Scientist: The target is a HEAT repeat domain-containing protein from unclassified Deltaproteobacteria: MGQAEVQAFETSLIRDEERAVELAQRLTPEELFPLLTKYAKPVHPFGTRERVLGCLSQSEDERAVELLVTFLTPLATNDELRAQAAAVLADRNCGPVADELFDIIGRDVHRLLQLAPTLIGLSRAGGSRCRATLEGLRADLATLNAMTDAALEELEVIA

The starting minibinder is: MSKRLMRFILRRLRAVIERGLRKGWRRSYIIFEARKEARRITDDPLVIHEAMRAARRLLRELERR

In silico complex, binder last:
Amino acid sequence: MGQAEVQAFETSLIRDEERAVELAQRLTPEELFPLLTKYAKPVHPFGTRERVLGCLSQSEDERAVELLVTFLTPLATNDELRAQAAAVLADRNCGPVADELFDIIGRDVHRLLQLAPTLIGLSRAGGSRCRATLEGLRADLATLNAMTDAALEELEVIA
Amino acid sequence: MSKRLMRFILRRLRAVIERGLRKGWRRSYIIFEARKEARRITDDPLVIHEAMRAARRLLRELERR
């Protein structure tokens, strides 16, 4: 493809343009993925990174799934981008990145379990903020349990 | 949980799904755009999660016609 099309695509990622996904489809994977990899990095603004996620969501290339997983790490640092990437991955074949996903999920769960003893210390602070924090945690844990149940249920359907 | 809010969200998500199917968008990109639409309506992560589960079922139904 021409140098002009590559430049137009790169510009669409940087500026607030809704054409990025359309322009991405005009590029070969060899032209596309270097730019998607470059602009997926946390140094870039939310809008640019969101447009990268859109392009990855439309791509059939296996490299898209690999790059989507990089948005899930804690060092990727934006909660909405992380949630967007997770939602997209729910509709992709994650077999090629299963080990990475197991490591990400396991590490986050392990970190929470290591912090669990501080809940007693937190309760000693008392007050409405302490109660609100503990109740919020309980609600979040209930949500994670429901999501785990849904995943196990889906596993039974696929297997 | 507000059943009225969920019905409103799902109507908006259906429109995104139908547009994406007409445009030939890949399933995961339709889901990406549907989530963006849900986020325009609510910040509640549980509501978004349930809406997206329903949206995925709806997408499967509409793919079958």

All structures and effects on binding here are computed, not measured.

What does Ser28Gly/Arg35Tyr/Glu50Tyr do to the binder?

Colleague: Predicted affinity rises, making this the running best. In helix 2, Tyr35 trades a salt bridge with target Glu80 for a hydrogen bond to target Ala83's backbone and added packing against Ala87. A ring plausibly suits those small alanines, though no change is isolated. Gly28 loses serine's hydrogen bond to target Ser57, and binder Tyr50 makes no lasting contact.

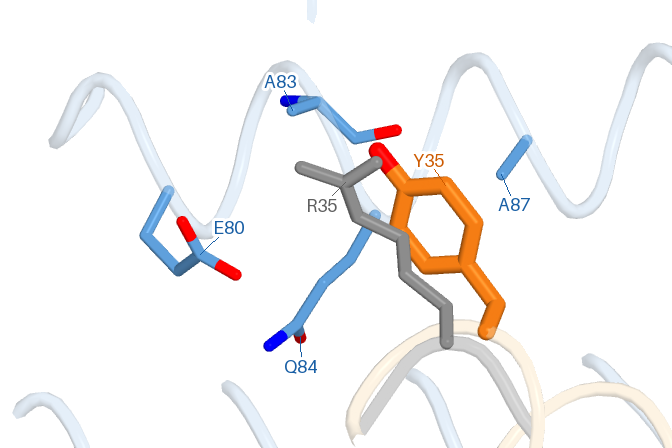
Arg35Tyr beside target Glu80, Ala83 and Ala87, with the old side chain gray, the new orange and the target blue. The close-ups each come from a single predicted structure, whose polar contacts are dashed; some don't hold up in repeat predictions, and the text doesn't count them.

Scientist: Building on that, what about Arg26His/Lys36Asn?

Colleague: Computed binding goes down sharply, and no reliable pose emerges. The binder's loop residue Arg26 had rested against target Gln25 and Gln58, while Lys36 paired with target Glu50, a salt bridge neutral asparagine cannot make.

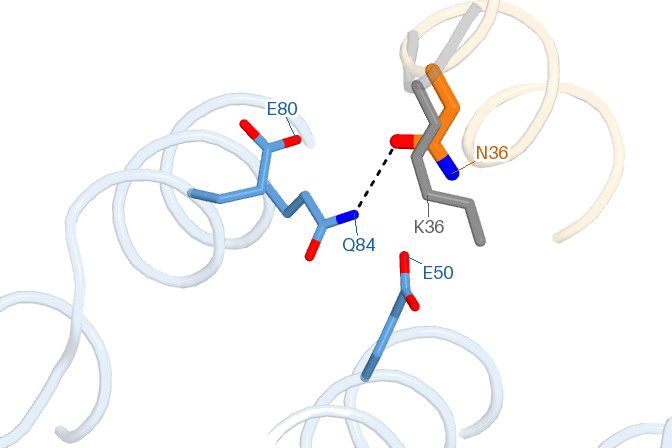
Lys36Asn near target Glu50, Glu80 and Gln84.

Scientist: And Lys23Pro/Lys36Arg/Leu46Ile/Arg53Glu?

Colleague: This candidate underperforms in silico. Arg36 keeps the bridge to target Glu50, but Pro23 loses one to target Glu18 and may distort helix 1. In helix 3, Ile46 gives up packing against target Ala146, and Glu53 finds no steady partner.

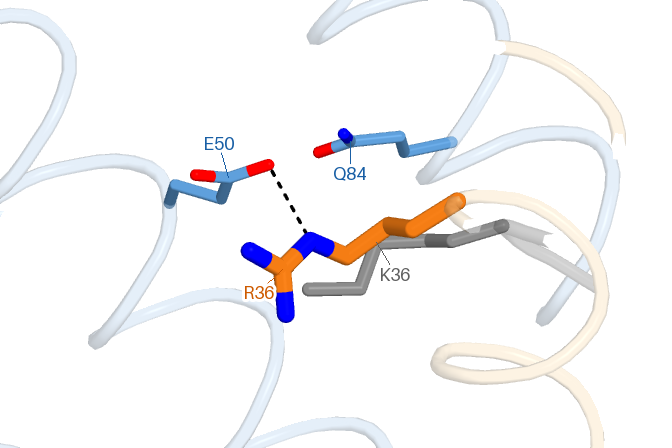
Lys36Arg beside target Glu50 and Gln84.

Scientist: How does Tyr29Arg/Arg53Glu fare?

Colleague: Predicted binding is much weaker. Arg29, in helix 2, gains a salt bridge to target Glu22 but leaves target Gly54, where the tyrosine lay. A flat ring may cover that glycine better than a flexible charged chain, although the charge reversal at binder position 53 could also matter.

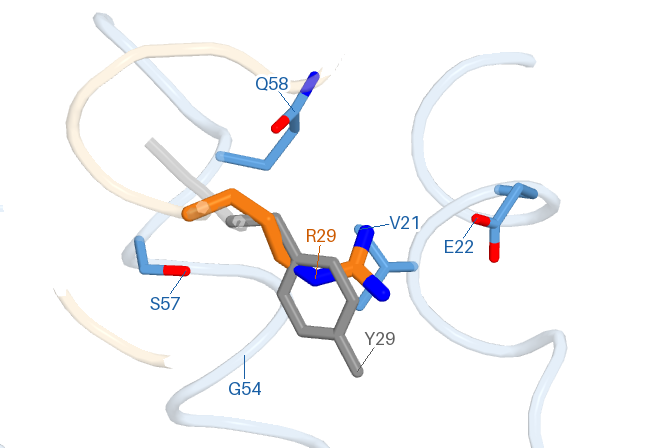
Tyr29Arg among target Val21, Glu22, Gly54 and Gln58.

Scientist: What happens with Pro45Lys/His49Phe?

Colleague: It outperforms in silico and becomes the running best. In helix 3, Phe49 keeps histidine's contact with target Met147 and adds Ala150, a hydrophobic patch that probably favors the nonpolar ring. Lys45 only grazes target Thr143, where proline had packed. Elsewhere, binder Arg27 gains a bridge to target Asp91, while Lys23 loses its own.

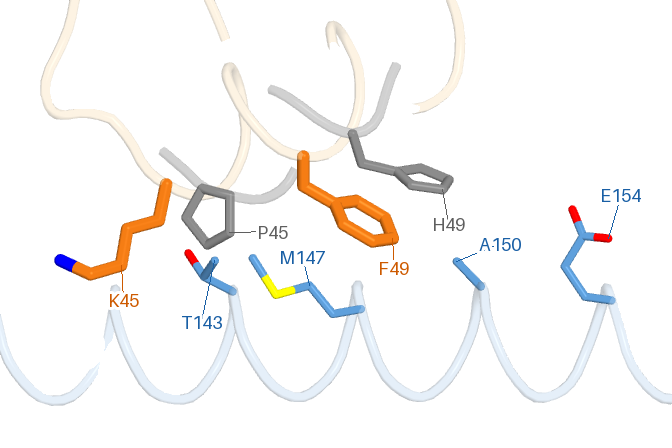
His49Phe and Pro45Lys near target Thr143, Met147 and Ala150.

Scientist: What about Arg26Lys/Phe32Leu/Lys36Arg/Ala54Leu?

Colleague: Computed binding goes up, and all four changes carry forward. Arg36 bridges both target Glu17 and Glu50, where lysine by now bridged only Glu17, and hydrogen-bonds to Gln84. Arginine's broad charged tip can serve several partners at once. Leu32 retains phenylalanine's packing against target Leu53, Ser57, Gln84 and Val88, losing Gly54. Lys26 adds a backbone hydrogen bond to target Gln58, while binder Leu54 has no stable contact. The credit cannot be divided among them.

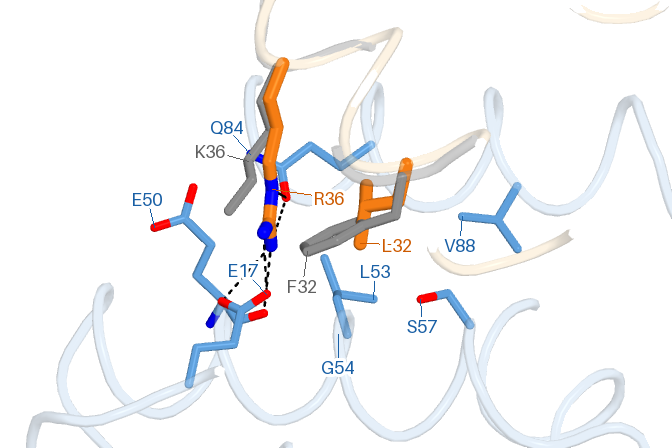
Phe32Leu and Lys36Arg among target Glu17, Glu50, Leu53, Gln84 and Val88.

Scientist: And Lys26Tyr/Tyr29Arg/Leu32Val?

Colleague: That is predicted to be severely damaging. The binder cannot be placed with confidence, so its new contacts are unknown. It gives up Tyr29, which hydrogen-bonded to target Glu17 and covered Val21 and Gly54, and the shorter Val32 may not reach leucine's partners.

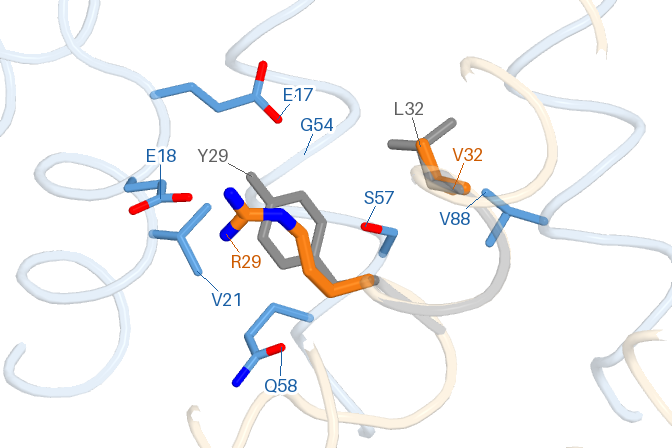
Tyr29Arg and Leu32Val laid onto the earlier design's pose, near target Glu17, Val21, Gly54 and Val88.

Scientist: What does Gly28His/Ile31His/Arg36Tyr/Phe49Trp give?

Colleague: Predicted affinity falls steeply, again without a trustworthy pose. Tyrosine cannot reproduce Arg36's salt bridges to target Glu17 and Glu50. Histidine might also crowd the spot where binder Gly28 skims target Ser57 and Val88, but that is inference.

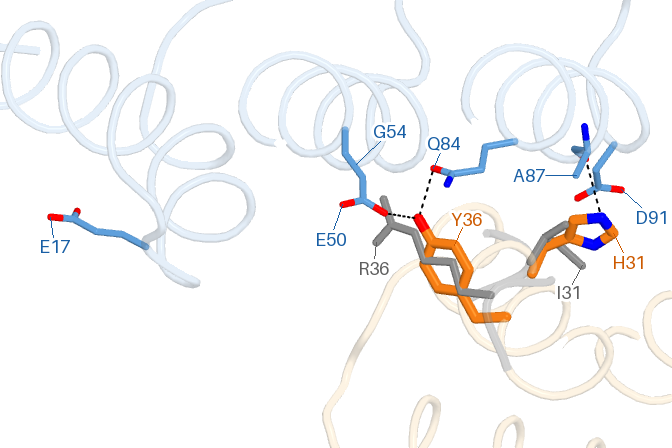
Arg36Tyr and Ile31His near target Glu17, Glu50, Gln84 and Asp91.

Scientist: How about Ala34Met/Arg64Ala?

Colleague: The pair is predicted to be tolerated, without gain, so the running best stands. These positions, in helices 2 and 3, have no lasting target contact before or after.

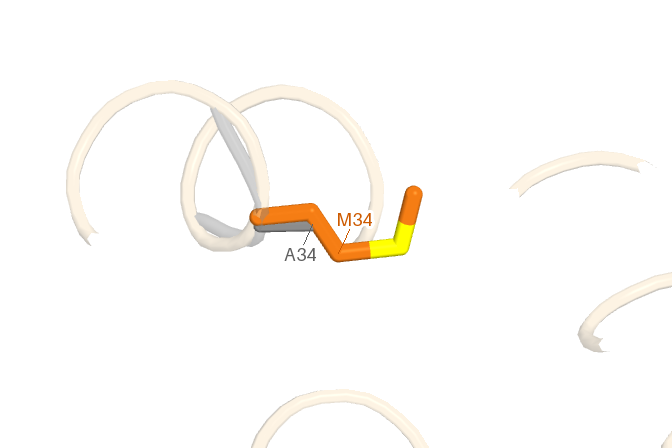
Ala34Met, with no target residue close enough to draw.

Scientist: And Ser2Asp/Ala15Pro/Arg65Gln?

Colleague: Computed binding is essentially unchanged, and the changes are not kept. The two terminal loop positions and position 15 in helix 1 never steadily engage the target, although some contacts rearrange elsewhere.

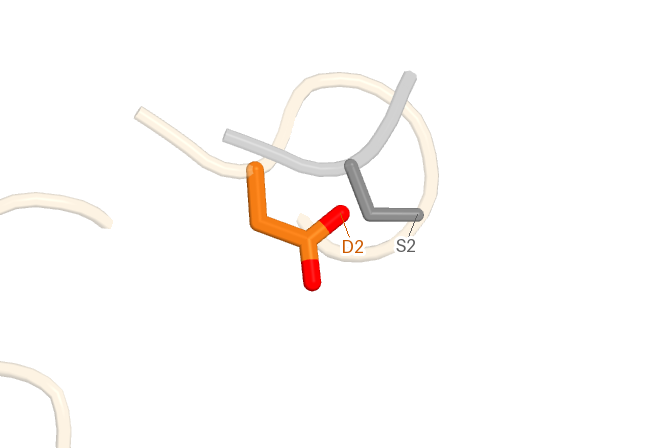
Ser2Asp, with no target residue near enough to show.

Scientist: What comes of Lys23Met/Tyr35Asn/Lys45Leu/Phe49Asn?

Colleague: It underperforms badly in silico. Asn35 holds target Ala87 but loses Ala83 and Gln84, while Asn49 holds target Met147 but loses Ala150. Small polar side chains probably cover these patches less well than rings. Uncharged Met23 also forfeits the bridge to target Glu18.

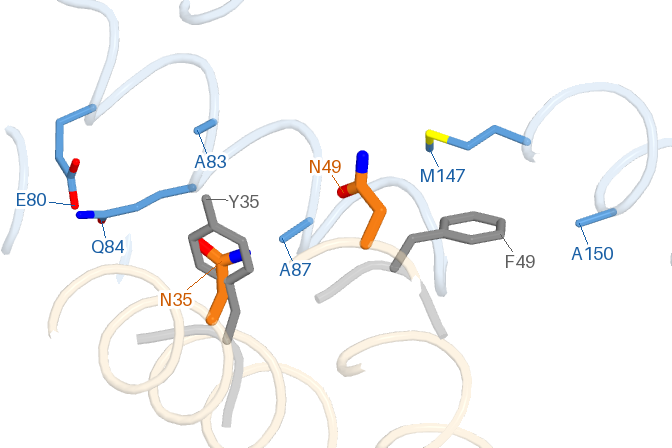
Tyr35Asn and Phe49Asn near target Ala83, Gln84, Ala87, Met147 and Ala150.

Scientist: What about Lys45Arg/Phe49Met/Arg56Asn?

Colleague: Predicted binding is far weaker with these helix 3 changes. Met49 lies against target Ala146 and Met147, no longer Ala150, and the short Asn56 hardly reaches target Asp91, where arginine rested. Binder position 45 stays peripheral. Losing the ring, the reach or both may be responsible.

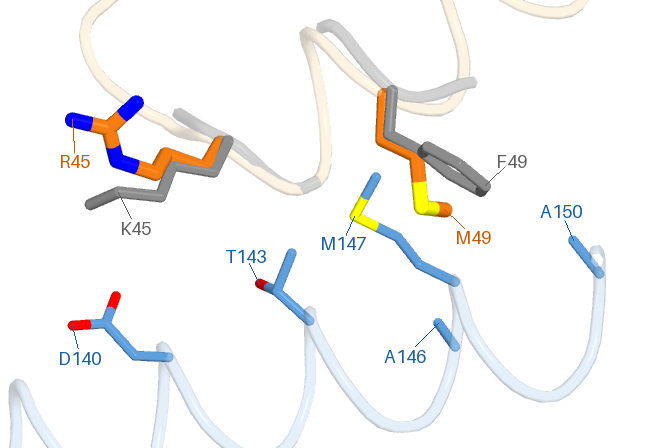
Phe49Met and Lys45Arg near target Thr143, Ala146, Met147 and Ala150.

Scientist: And Ile31Asn/Arg39Tyr/Arg56Leu?

Colleague: Computed binding drops a long way. Asn31 and Leu56 both lose most of their contact with target Asp91. Tyr39, in helix 2, still meets target Glu80 but cannot form arginine's salt bridge. The hold on two acidic sites thus seems to loosen together.

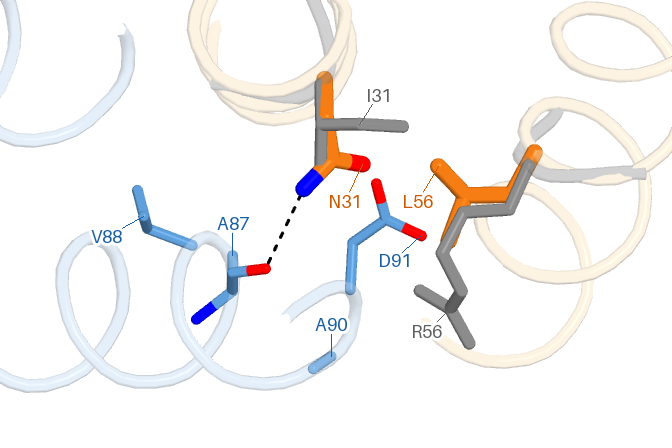
Ile31Asn and Arg56Leu beside target Ala87, Val88, Ala90 and Asp91.

Scientist: How does Arg27His/Leu46Val do?

Colleague: Predicted affinity falls. His27, early in helix 2, replaces the salt bridge to target Asp91 with a hydrogen bond, while Val46 preserves packing against target Thr143. The lost charge pair is the likelier cause, even though binder Arg60 picks up a bridge to that aspartate.

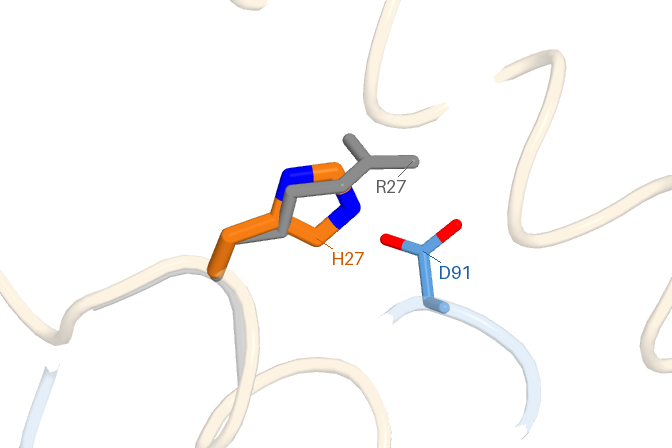
Arg27His beside target Asp91.

Scientist: What about Tyr29Met/Glu33Lys/Lys45Arg/Phe49Arg?

Colleague: The combination is predicted to be damaging. Lys33, in helix 2, turns a like-charge encounter with target Glu17 into a salt bridge. However, Met29 loses tyrosine's hydrogen bond to that glutamate, and Arg49 loses target Ala150. Removing both rings may outweigh the better charge match.

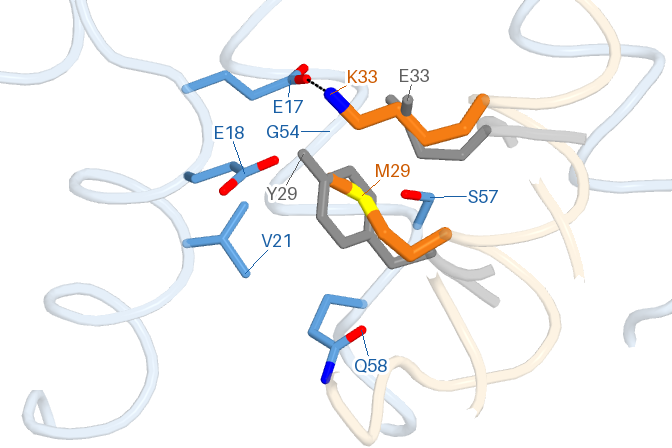
Tyr29Met and Glu33Lys near target Glu17, Val21, Gly54 and Gln58.

Scientist: And Ala15Pro/Leu32Arg/Arg53Lys?

Colleague: Predicted affinity holds about level, leaving the running best in place. Arg32 loses target Leu53 but bridges Glu17 and hydrogen-bonds to Gln84 and the Glu50 backbone. Binder Arg36 loses that same bridge and backbone bond, so the exchange may roughly cancel. Lys53 drops a bridge to target Glu153, and Pro15 has no steady contact.

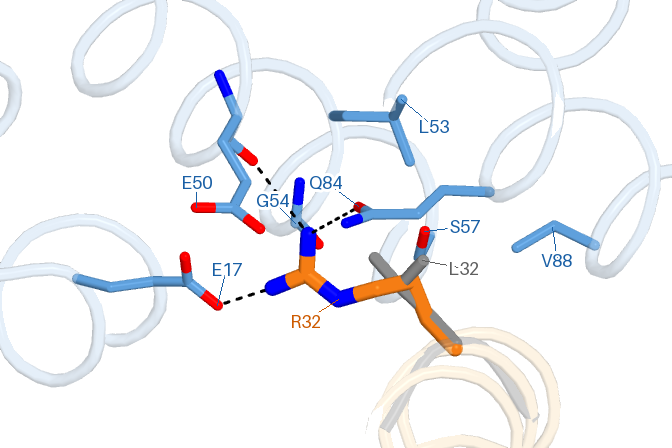
Leu32Arg among target Glu17, Glu50, Leu53 and Gln84.

Scientist: What does Tyr29Phe/Leu32Ala/Glu33Leu/Arg39Gln do?

Colleague: It underperforms by a wide margin in silico. Phe29 keeps the packing but lacks the hydroxyl for bonding to target Glu17. Ala32 only brushes target Leu53, Ser57 and Val88, probably leaving a gap, and neutral Gln39 loses the bridge to target Glu80.

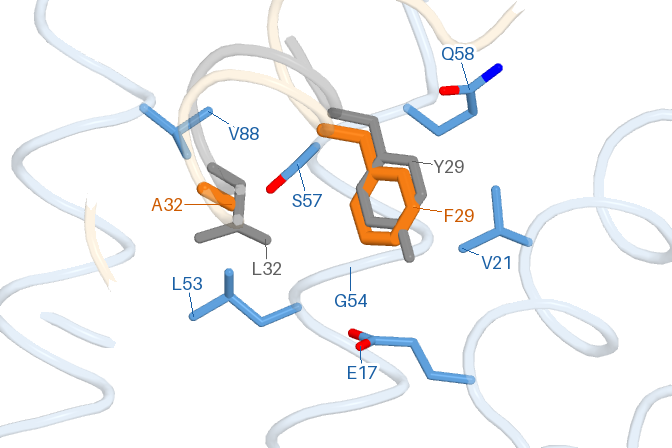
Tyr29Phe and Leu32Ala near target Glu17, Val21, Leu53, Ser57 and Val88.

Scientist: Which design is best overall?

Colleague: The one completed by Arg26Lys/Phe32Leu/Lys36Arg/Ala54Leu, which also carries Ser28Gly/Arg35Tyr/Glu50Tyr and Pro45Lys/His49Phe. Its predicted binding is far stronger than the starting design's, and its interface is modelled with confidence.

Its sequence is: MSKRLMRFILRRLRAVIERGLRKGWKRGYIILEAYREARRITDDKLVIFYAMRLARRLLRELERR

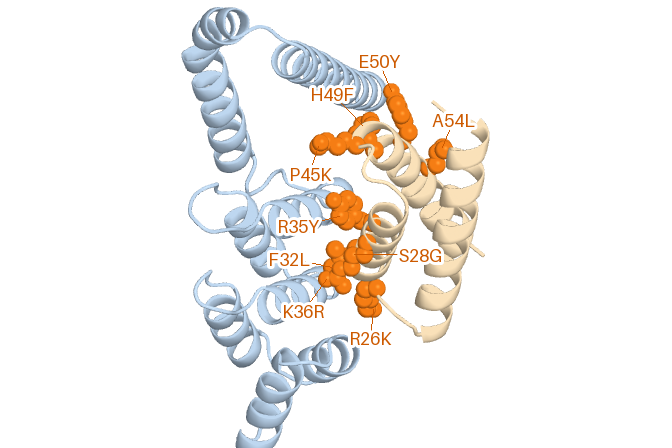
The final complex, with the target pale blue, the binder pale orange and side chains that differ from the start as orange spheres.

Scientist: So what does this target want from a binder?

Colleague: The predictions favor close packing flanked by positive charges, mostly from helix 2, though grouped changes leave each residue's share uncertain. Binder Tyr29 covers target Val21 and Gly54 and bonds to Glu17. Tyr35 lies over target Ala83, Gln84 and Ala87, and Phe49 in helix 3 covers target Met147 and Ala150. Binder position 32 appears to need length enough to meet target Gln84 and Val88, with leucine or arginine both serving.

For the target's acidic residues, the predictions favor binder arginines: 27 and 56 at Asp91, 36 at Glu17 and Glu50, and 39 at Glu80. They disfavor candidates that replace the three rings, shrink position 32 to valine or alanine, or neutralize those arginines, even when a new salt bridge appears elsewhere.